# Minibinder design review: a bacterial GIY-YIG domain

The target is a bacterial GIY-YIG domain-containing protein, or possibly one domain of it.

Target sequence: METLYYVYVLRSLKDGMNYTGYTQNLKLRFEQHTKGKVESTKNRRPLVLIYFEGCLNQQDATHREKYLKTHYGKMYLKNRLKHWHDESSNLI

Starting minibinder: MSPIEREYLDIAKMLADQATRLAEAATGRKVDPDELLSVAEDLAEEFEREGRDDLAELFSILAAEVKVYNILKAGYELPPDYEGPGAIRGLRPQ

Co-folded model of the target and the binder:
């Protein structure tokens, strides 16, 4: 069965900081965050999903989650989101 | 459409709906799907001019997410070397 393993990043509008997570079901997991069912983020709502990526296996996803939580991963993401906005007009 | 492609489209739609809600909160008016991208881009520029770099970045990200949805909704694929929001990573980078 083809399954994607998601790594995702939320931005808290309350504190301006990010939260990085991992899931096999991103839509359900984001709904859980939104409904206050996730202890680590319930007091940080509202939350905005600002990034996600799909991985073909779980080890890649957990490695990516760990990387994106590091200082280098945070800088990588900041640069990627900045450049993505600048370049997205060329996607066609 | 494969189950994975359908799941990606559903996620992209969820993010476009998120962008709509945030754009409507920021403008105080309804935002049509056809104008959502341009409104998000205009908001990013407006917040940048106001010195609100946090909100400018947020709406730039939301605009990028709307572009992904528009591409997928139209039946196109993201480029194979695409590395923005929604990229599929099957192998470690070389």
């Amino acid at each position: 069965m083809e399954t994607l393993y998601y790594v995702y990043v939320l931005r808290s509008l309350k504190d301006g900081m990010n939260y990085t997570g991992y899931t096999q079901n991103l839509k359900l997991r984001f709904e859980q965050h939104t409904k206050g069912k996730v202890e680590s983020t319930k007091n940080r709502r509202p939350l905005v999903l600002i990034y996600f990526e799909g991985c073909l296996n779980q080890q890649d996803a957990t490695h990516r989650e760990k990387y994106l939580k590091t200082h280098y991963g945070k800088m990588y993401l900041k640069n990627r989101l900045k450049h993505w906005h600048d370049e997205s007009s060329n996607l066609i | 459409m494969s189950p994975i492609e359908r799941e990606y489209l559903d996620i992209a739609k969820m993010l476009a709906d998120q962008a709509t809600r945030l754009a409507e909160a920021a403008t105080g008016r309804k935002v049509d799907p056809d104008e959502l991208l341009s409104v998000a881009e205009d908001l990013a520029e407006e917040f940048e001019r106001e010195g609100r770099d946090d909100l400018a970045e947020l709406f730039s990200i939301l605009a990028a997410e709307v572009k992904v949805y528009n591409i997928l909704k139209a039946g196109y694929e993201l480029p194979p070397d695409y590395e923005g929001p929604g990229a599929i990573r099957g192998l470690r980078p070389q």

Every structure and change in binding described here is a computational prediction, not an observation.

The 94-residue binder lays helix 1 across target Tyr6, Leu26, Phe30 and Phe52. Helix 3 covers target Val48, Ile50, Leu81 and Trp84, while the binder's tail pairs backbones with the target strand running from Phe52 to Gly54. Below, residues belong to the binder unless assigned to the target, and each variant is compared with the parent sequence, the best design up to that point.

## Helix 3 and the tail

The first mutation is Glu65→Gln, at a helix 3 residue that only grazes target Leu49, Ile50 and Tyr51. The predicted effect is positive, and Gln65 is carried forward. It hydrogen-bonds to the backbone of target Leu49 and packs against target Trp84. An amide can donate a hydrogen bond to a backbone carbonyl where a charged carboxylate cannot, which probably explains the gain.

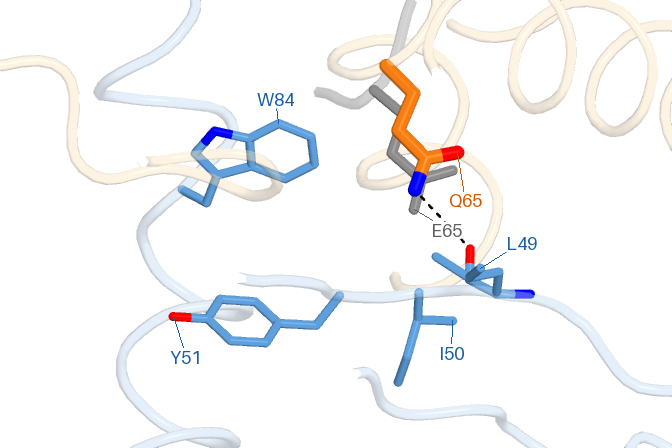
Glu65→Gln beside target Leu49, Ile50, Tyr51 and Trp84, with the old side chain gray, the new one orange and target residues blue. Each close-up shows one of several predicted models, with close polar atoms joined by dashes; the discussion ignores those that don't recur across predictions.

The next variant combines Ala12→Phe, Glu83→Asp, Ala87→Phe and Arg89→Leu. Ala12 has no stable contact, Glu83 bonds to target Arg80 through backbone, and Ala87 and Arg89 pair with target Gly54, with Arg89 near the positive target Arg64. The variant is superior by the score and becomes the parent sequence. Phe12 reaches target Phe52, Asp83 forms a salt bridge with target Arg80, and Phe87 and Leu89 keep the pairing. Added packing and better-matched charges may both help, but their contributions cannot be separated.

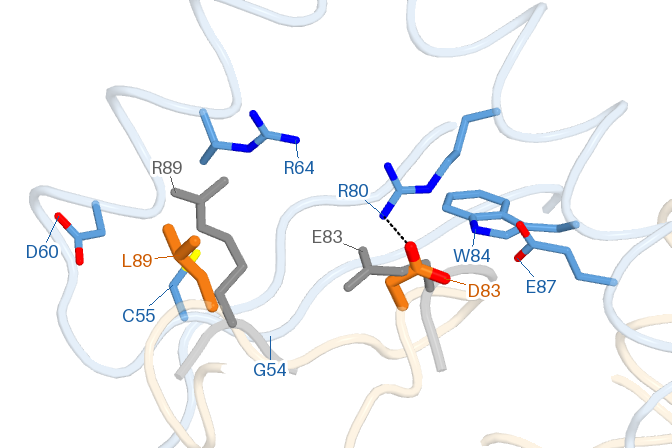
Arg89→Leu and Glu83→Asp with target Gly54, Cys55, Asp60, Arg64, Arg80, Trp84 and Glu87.

Ile4→Val, Phe12→Trp, Leu58→Arg and Pro85→Ser alter residues resting on target Leu4, Phe52, Val48 and Trp84, respectively. The predicted effect is strongly negative, and no reliable complex emerges. A charge against nonpolar target Val48 is one possible cause among these changes.

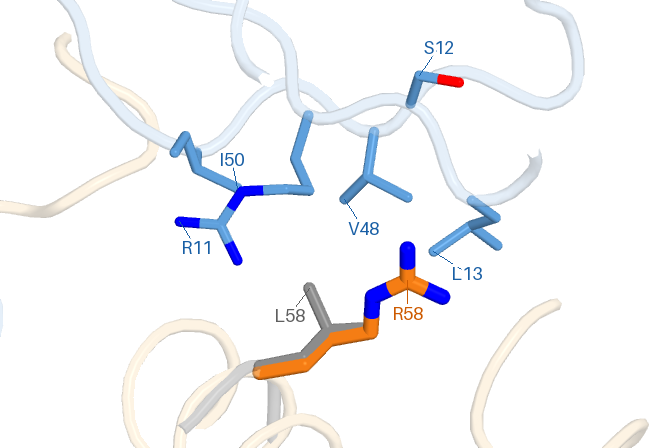
Leu58→Arg, overlaid on the parent's pose, near target Arg11, Leu13, Val48 and Ile50.

Leu91→Asp changes a tail residue that just brushes target Leu56. The predicted effect is neutral, so Leu91 stays. Aspartate makes equally little contact, suggesting a peripheral position.

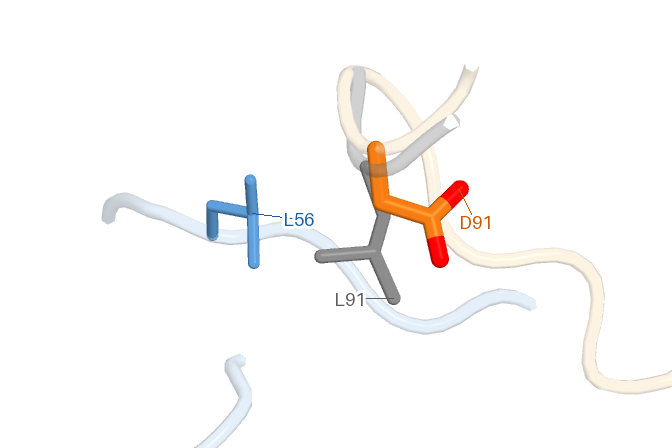
Leu91→Asp next to target Leu56.

Another variant carries Ile4→Met, Asp83→Pro, Gly84→Arg and Leu89→Thr. Ile4 touches target Met1 and Leu4, Asp83 holds target Arg80, Gly84 skims target Trp84, and Leu89 pairs with target Gly54. This combination is inferior by the score. Met4 still meets target Leu4 and Arg84 adds little, while Pro83 gives up the salt bridge and Thr89 loses steady contact. A loosened tail is a plausible reason.

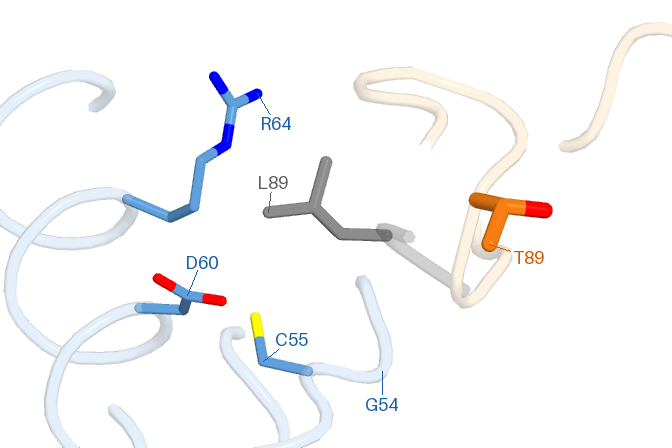
Leu89→Thr with target Gly54, Cys55, Asp60 and Arg64.

## The helical face and the Pro85 loop

Ile11→Lys, Leu58→Val, Ile61→Gln and Pro79→Met come together. Ile11 sits on target Tyr6, Leu26 and Phe52; Leu58 on target Val48; Ile61 on target Ile50 and Leu81; and Pro79 on target Leu91. By the score the variant is far inferior, with no dependable binding arrangement. Placing a charge and an amide on hydrophobic patches probably costs too much, although neither is tested alone.

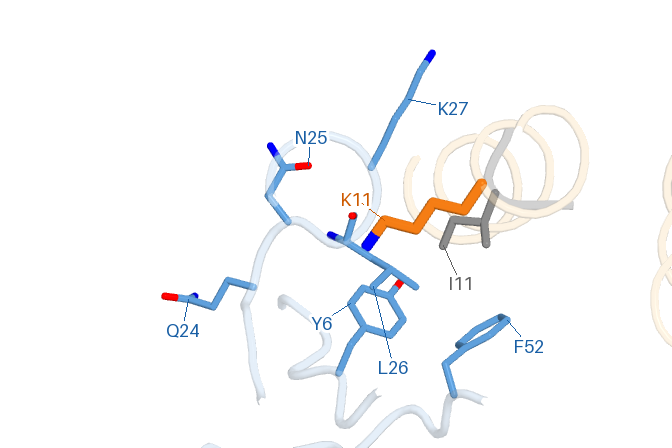
Ile11→Lys, superimposed on the parent's pose, among target Tyr6, Leu26, Lys27 and Phe52.

Glu7→Asp, Ile11→Leu, Phe12→Tyr and Gln18→Phe all fall in helix 1. Glu7 hydrogen-bonds to target Tyr6, Ile11 and Phe12 share target Phe52, and Gln18 bonds to the backbone of target Leu49. The predicted effect is negative. Leu11 and Tyr12 preserve their packing, but the shorter Asp7 hardly reaches target Tyr6, and Phe18 packs on target Phe30 and Val48 without a hydrogen bond. The lost polar links may outweigh the nonpolar contact.

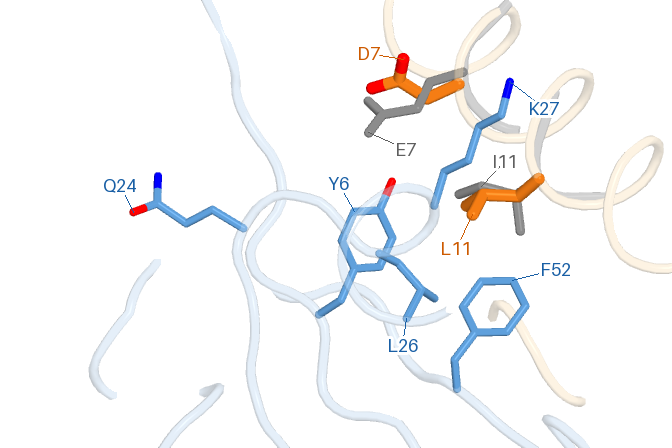
Ile11→Leu and Glu7→Asp near target Tyr6, Gln24, Leu26, Lys27 and Phe52.

Next come Glu7→Ala, Met14→Arg, Glu57→Leu and Ser60→Leu. Besides Glu7's bond to target Tyr6, these involve Met14's packing on target Lys27 and Phe30, Glu57's salt bridge with target Arg11, and Ser60's contact with target His85. The predicted effect is sharply negative, and the binder cannot be placed with confidence. Losing both carboxylates while putting arginine near target Lys27 could be responsible.

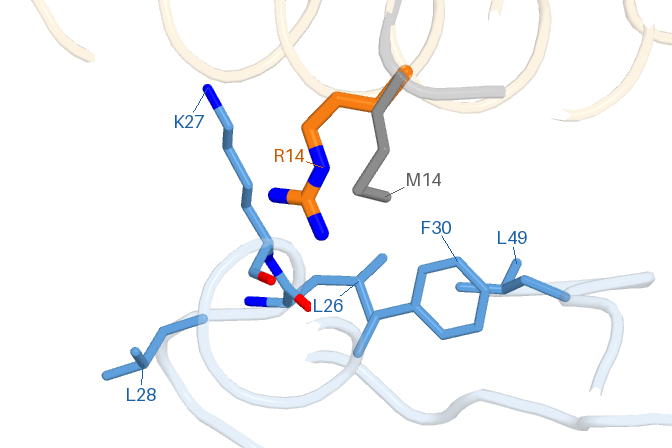
Met14→Arg, laid onto the parent's pose, near target Leu26, Lys27, Phe30 and Leu49.

Ile4→Leu, Glu7→Phe, Ile11→Leu and Pro85→Gln revisit residues contacting target Leu4, Tyr6, Phe52 and Trp84. The result is much inferior by the score. Phe7 packs on target Tyr6 without hydrogen bonding, Leu11 and Tyr8 lose that ring, and Leu4 scarcely touches the target. Gln85 still meets target Trp84, so a poorly seated helix 1 may be the greater problem.

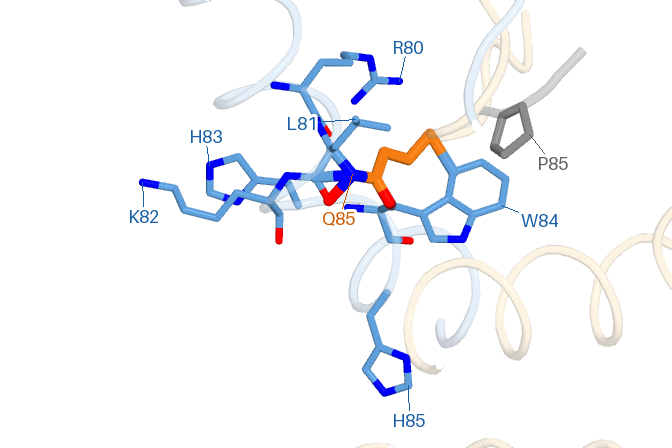
Pro85→Gln near target Arg80, Leu81, Trp84 and His85, with the old binder laid onto the new pose.

Pro85→Thr changes only the loop residue lying on target Trp84. Its predicted effect is negative. Threonine keeps that contact, but Phe87 loses its pairing with target Gly54, and Gln65 loses a bond to the backbone of target Ile50. This small, branched, polar residue may disturb the loop leading into the strand.

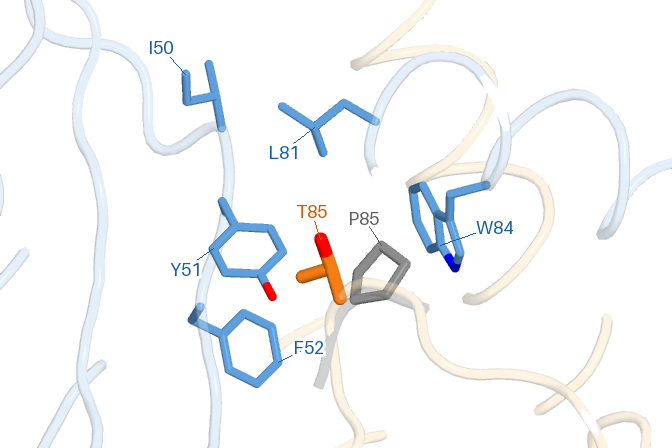
Pro85→Thr with target Ile50, Tyr51, Phe52, Leu81 and Trp84.

## Across the interface

Tyr8→Ile, Asp53→Pro, Ala64→Arg and Gly90→Arg form the next variant. Tyr8 packs on target Leu4, Tyr6 and Phe52, Asp53 has no stable contact, Ala64 lightly touches target His85 and Ser88, and Gly90 skims target Leu56. The predicted effect is positive, making this the parent sequence.

The pose shifts: of Tyr8's partners, Ile8 keeps only target Leu4, and Pro53 stays off the interface. The binder's Arg64 packs on target Trp84, while Arg90 pairs with target Gly54 and packs on target Cys55. Phe87 and Ile88 gain target Phe52 and Tyr51, respectively. A better-seated strand may explain the gain, but no single mutation can be credited.

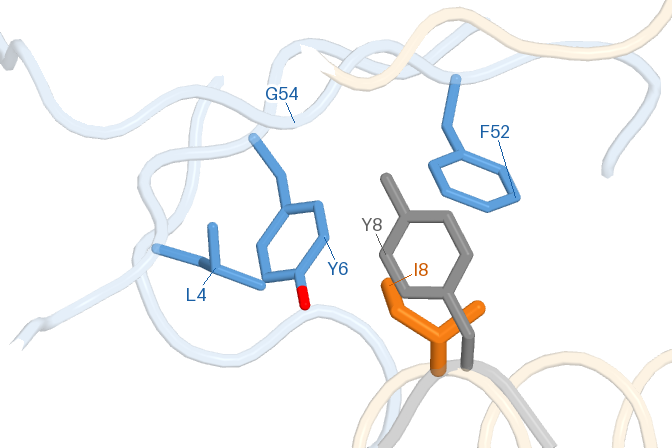
Tyr8→Ile with target Leu4, Tyr6, Phe52 and Gly54.

Ile11→Lys, Arg64→His, Lys67→Phe and Arg90→Ala change Ile11's hydrophobic contact, both newly added arginines, and a lysine that grazes target Ser88. The variant is far inferior by the score and yields no trustworthy pose. Lys11 appears in an earlier collapse too, which makes a buried charge a suspect, without proving it.

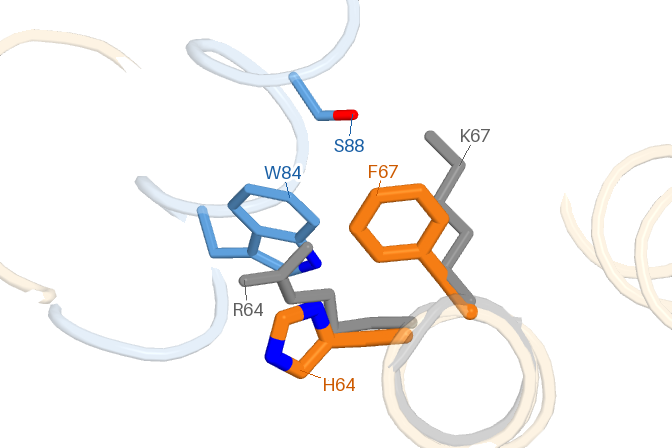
Lys67→Phe and Arg64→His, overlaid on the parent's pose, beside target Trp84 and Ser88.

Met14→Gln replaces the residue packed against target Lys27 and Phe30. The score is essentially unchanged, and Met14 stays. Glutamine retains both contacts and hydrogen-bonds to the backbone of target Lys27, so a long, neutral side chain seems sufficient.

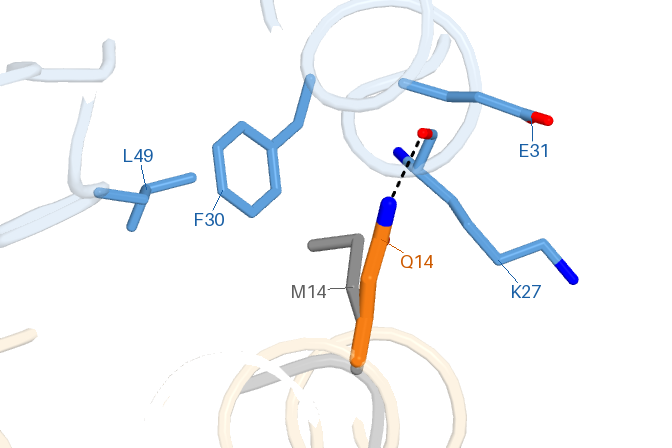
Met14→Gln near target Lys27, Phe30, Glu31 and Leu49.

## The strand and its approach

Ile88→Lys alters a residue that packs on target Tyr51, Glu53 and Arg80 and pairs with target Phe52 and Gly54. The predicted effect is neutral, so it is not adopted. Lysine loses some packing and lies near the positive target Arg64, but the backbone bonds persist and probably matter more.

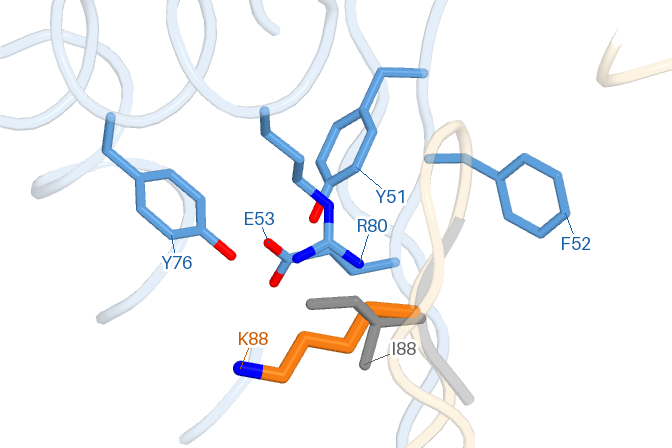
Ile88→Lys with target Tyr51, Phe52, Glu53, Tyr76 and Arg80.

Pro85→Met acts on the loop residue now touching target Arg80 and Trp84. It is level with the parent sequence by the score, and Pro85 remains. Methionine keeps the contact with target Trp84, suggesting that proline's ring is not essential, although threonine fared worse in the previous parent.

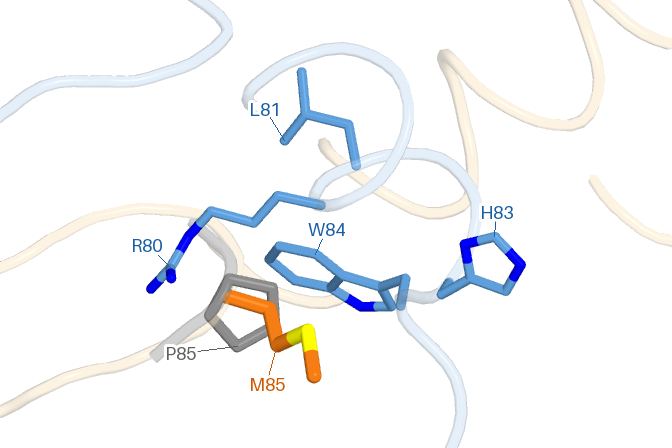
Pro85→Met near target Arg80, Leu81, His83 and Trp84.

Asp32→Ala, Asp83→Glu, Gly86→Asn and Ile88→Lys are combined. Asp32 has no stable contact, Asp83 bridges to target Arg80, Gly86 brushes target Ile50 to Phe52, and Ile88 pairs with the target strand. The predicted effect is negligible, and the parent sequence stands. Glu83 keeps the salt bridge and hydrogen-bonds to target Tyr76, while Asn86 and Lys88 pair with target Phe52. Arg90 loses its packing on target Cys55, so gains and losses may cancel.

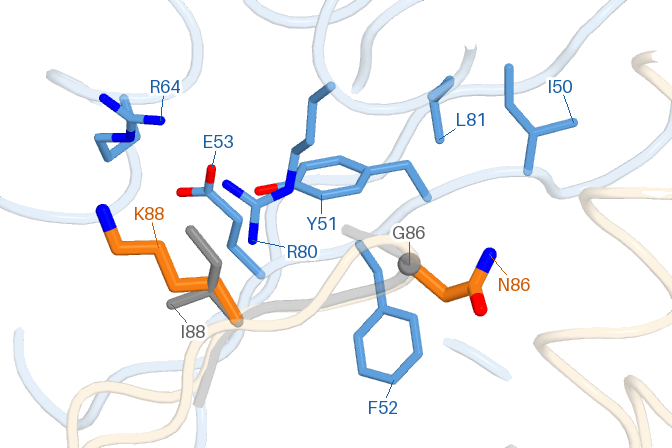
Ile88→Lys and Gly86→Asn with target Ile50, Tyr51, Phe52, Glu53, Arg64, Arg80 and Leu81.

## What the target asks of a binder

The best design carries Tyr8→Ile, Ala12→Phe, Asp53→Pro, Ala64→Arg, Glu65→Gln, Glu83→Asp, Ala87→Phe, Arg89→Leu and Gly90→Arg. It is far superior to the start by the score, with a confidently predicted interface.

Final sequence: MSPIEREILDIFKMLADQATRLAEAATGRKVDPDELLSVAEDLAEEFEREGRPDLAELFSILARQVKVYNILKAGYELPPDYDGPGFILRLRPQ

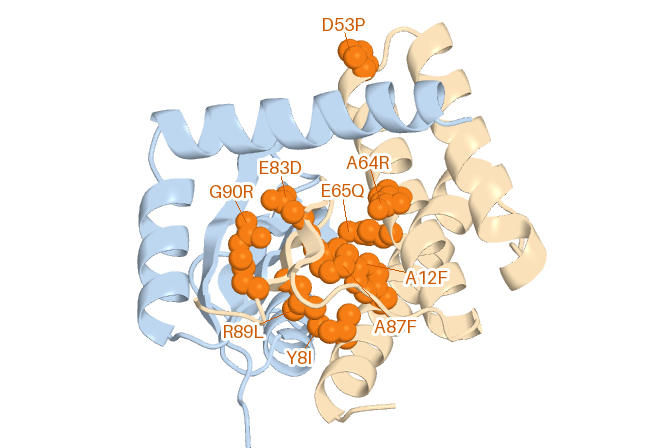
The final complex, with the target pale blue, the binder pale orange and side chains differing from the start as orange spheres.

The predictions favor hydrophobic cover for the target's strands: Ile11, Phe12 and Phe87 around target Phe52, Leu58 on target Val48, and Ile61 on target Ile50 and Leu81. Target Trp84 is met by binder Arg64 and by proline or methionine at 85, while position 14 accepts methionine or glutamine.

They also favor specific polar partners: Glu7 for target Tyr6, Gln18 and Gln65 for the backbone of target Leu49, Glu57 for target Arg11, and an acid at 83 for target Arg80. The tail should keep its backbone pairing with target Phe52 and Gly54, with some side-chain freedom at 88 and 91.

The predictions argue against charged or polar residues at 11, 58 and 61, removing those polar partners, and threonine at 85. Of these cautions, only the last rests on an isolated mutation; the others are inferred from grouped changes.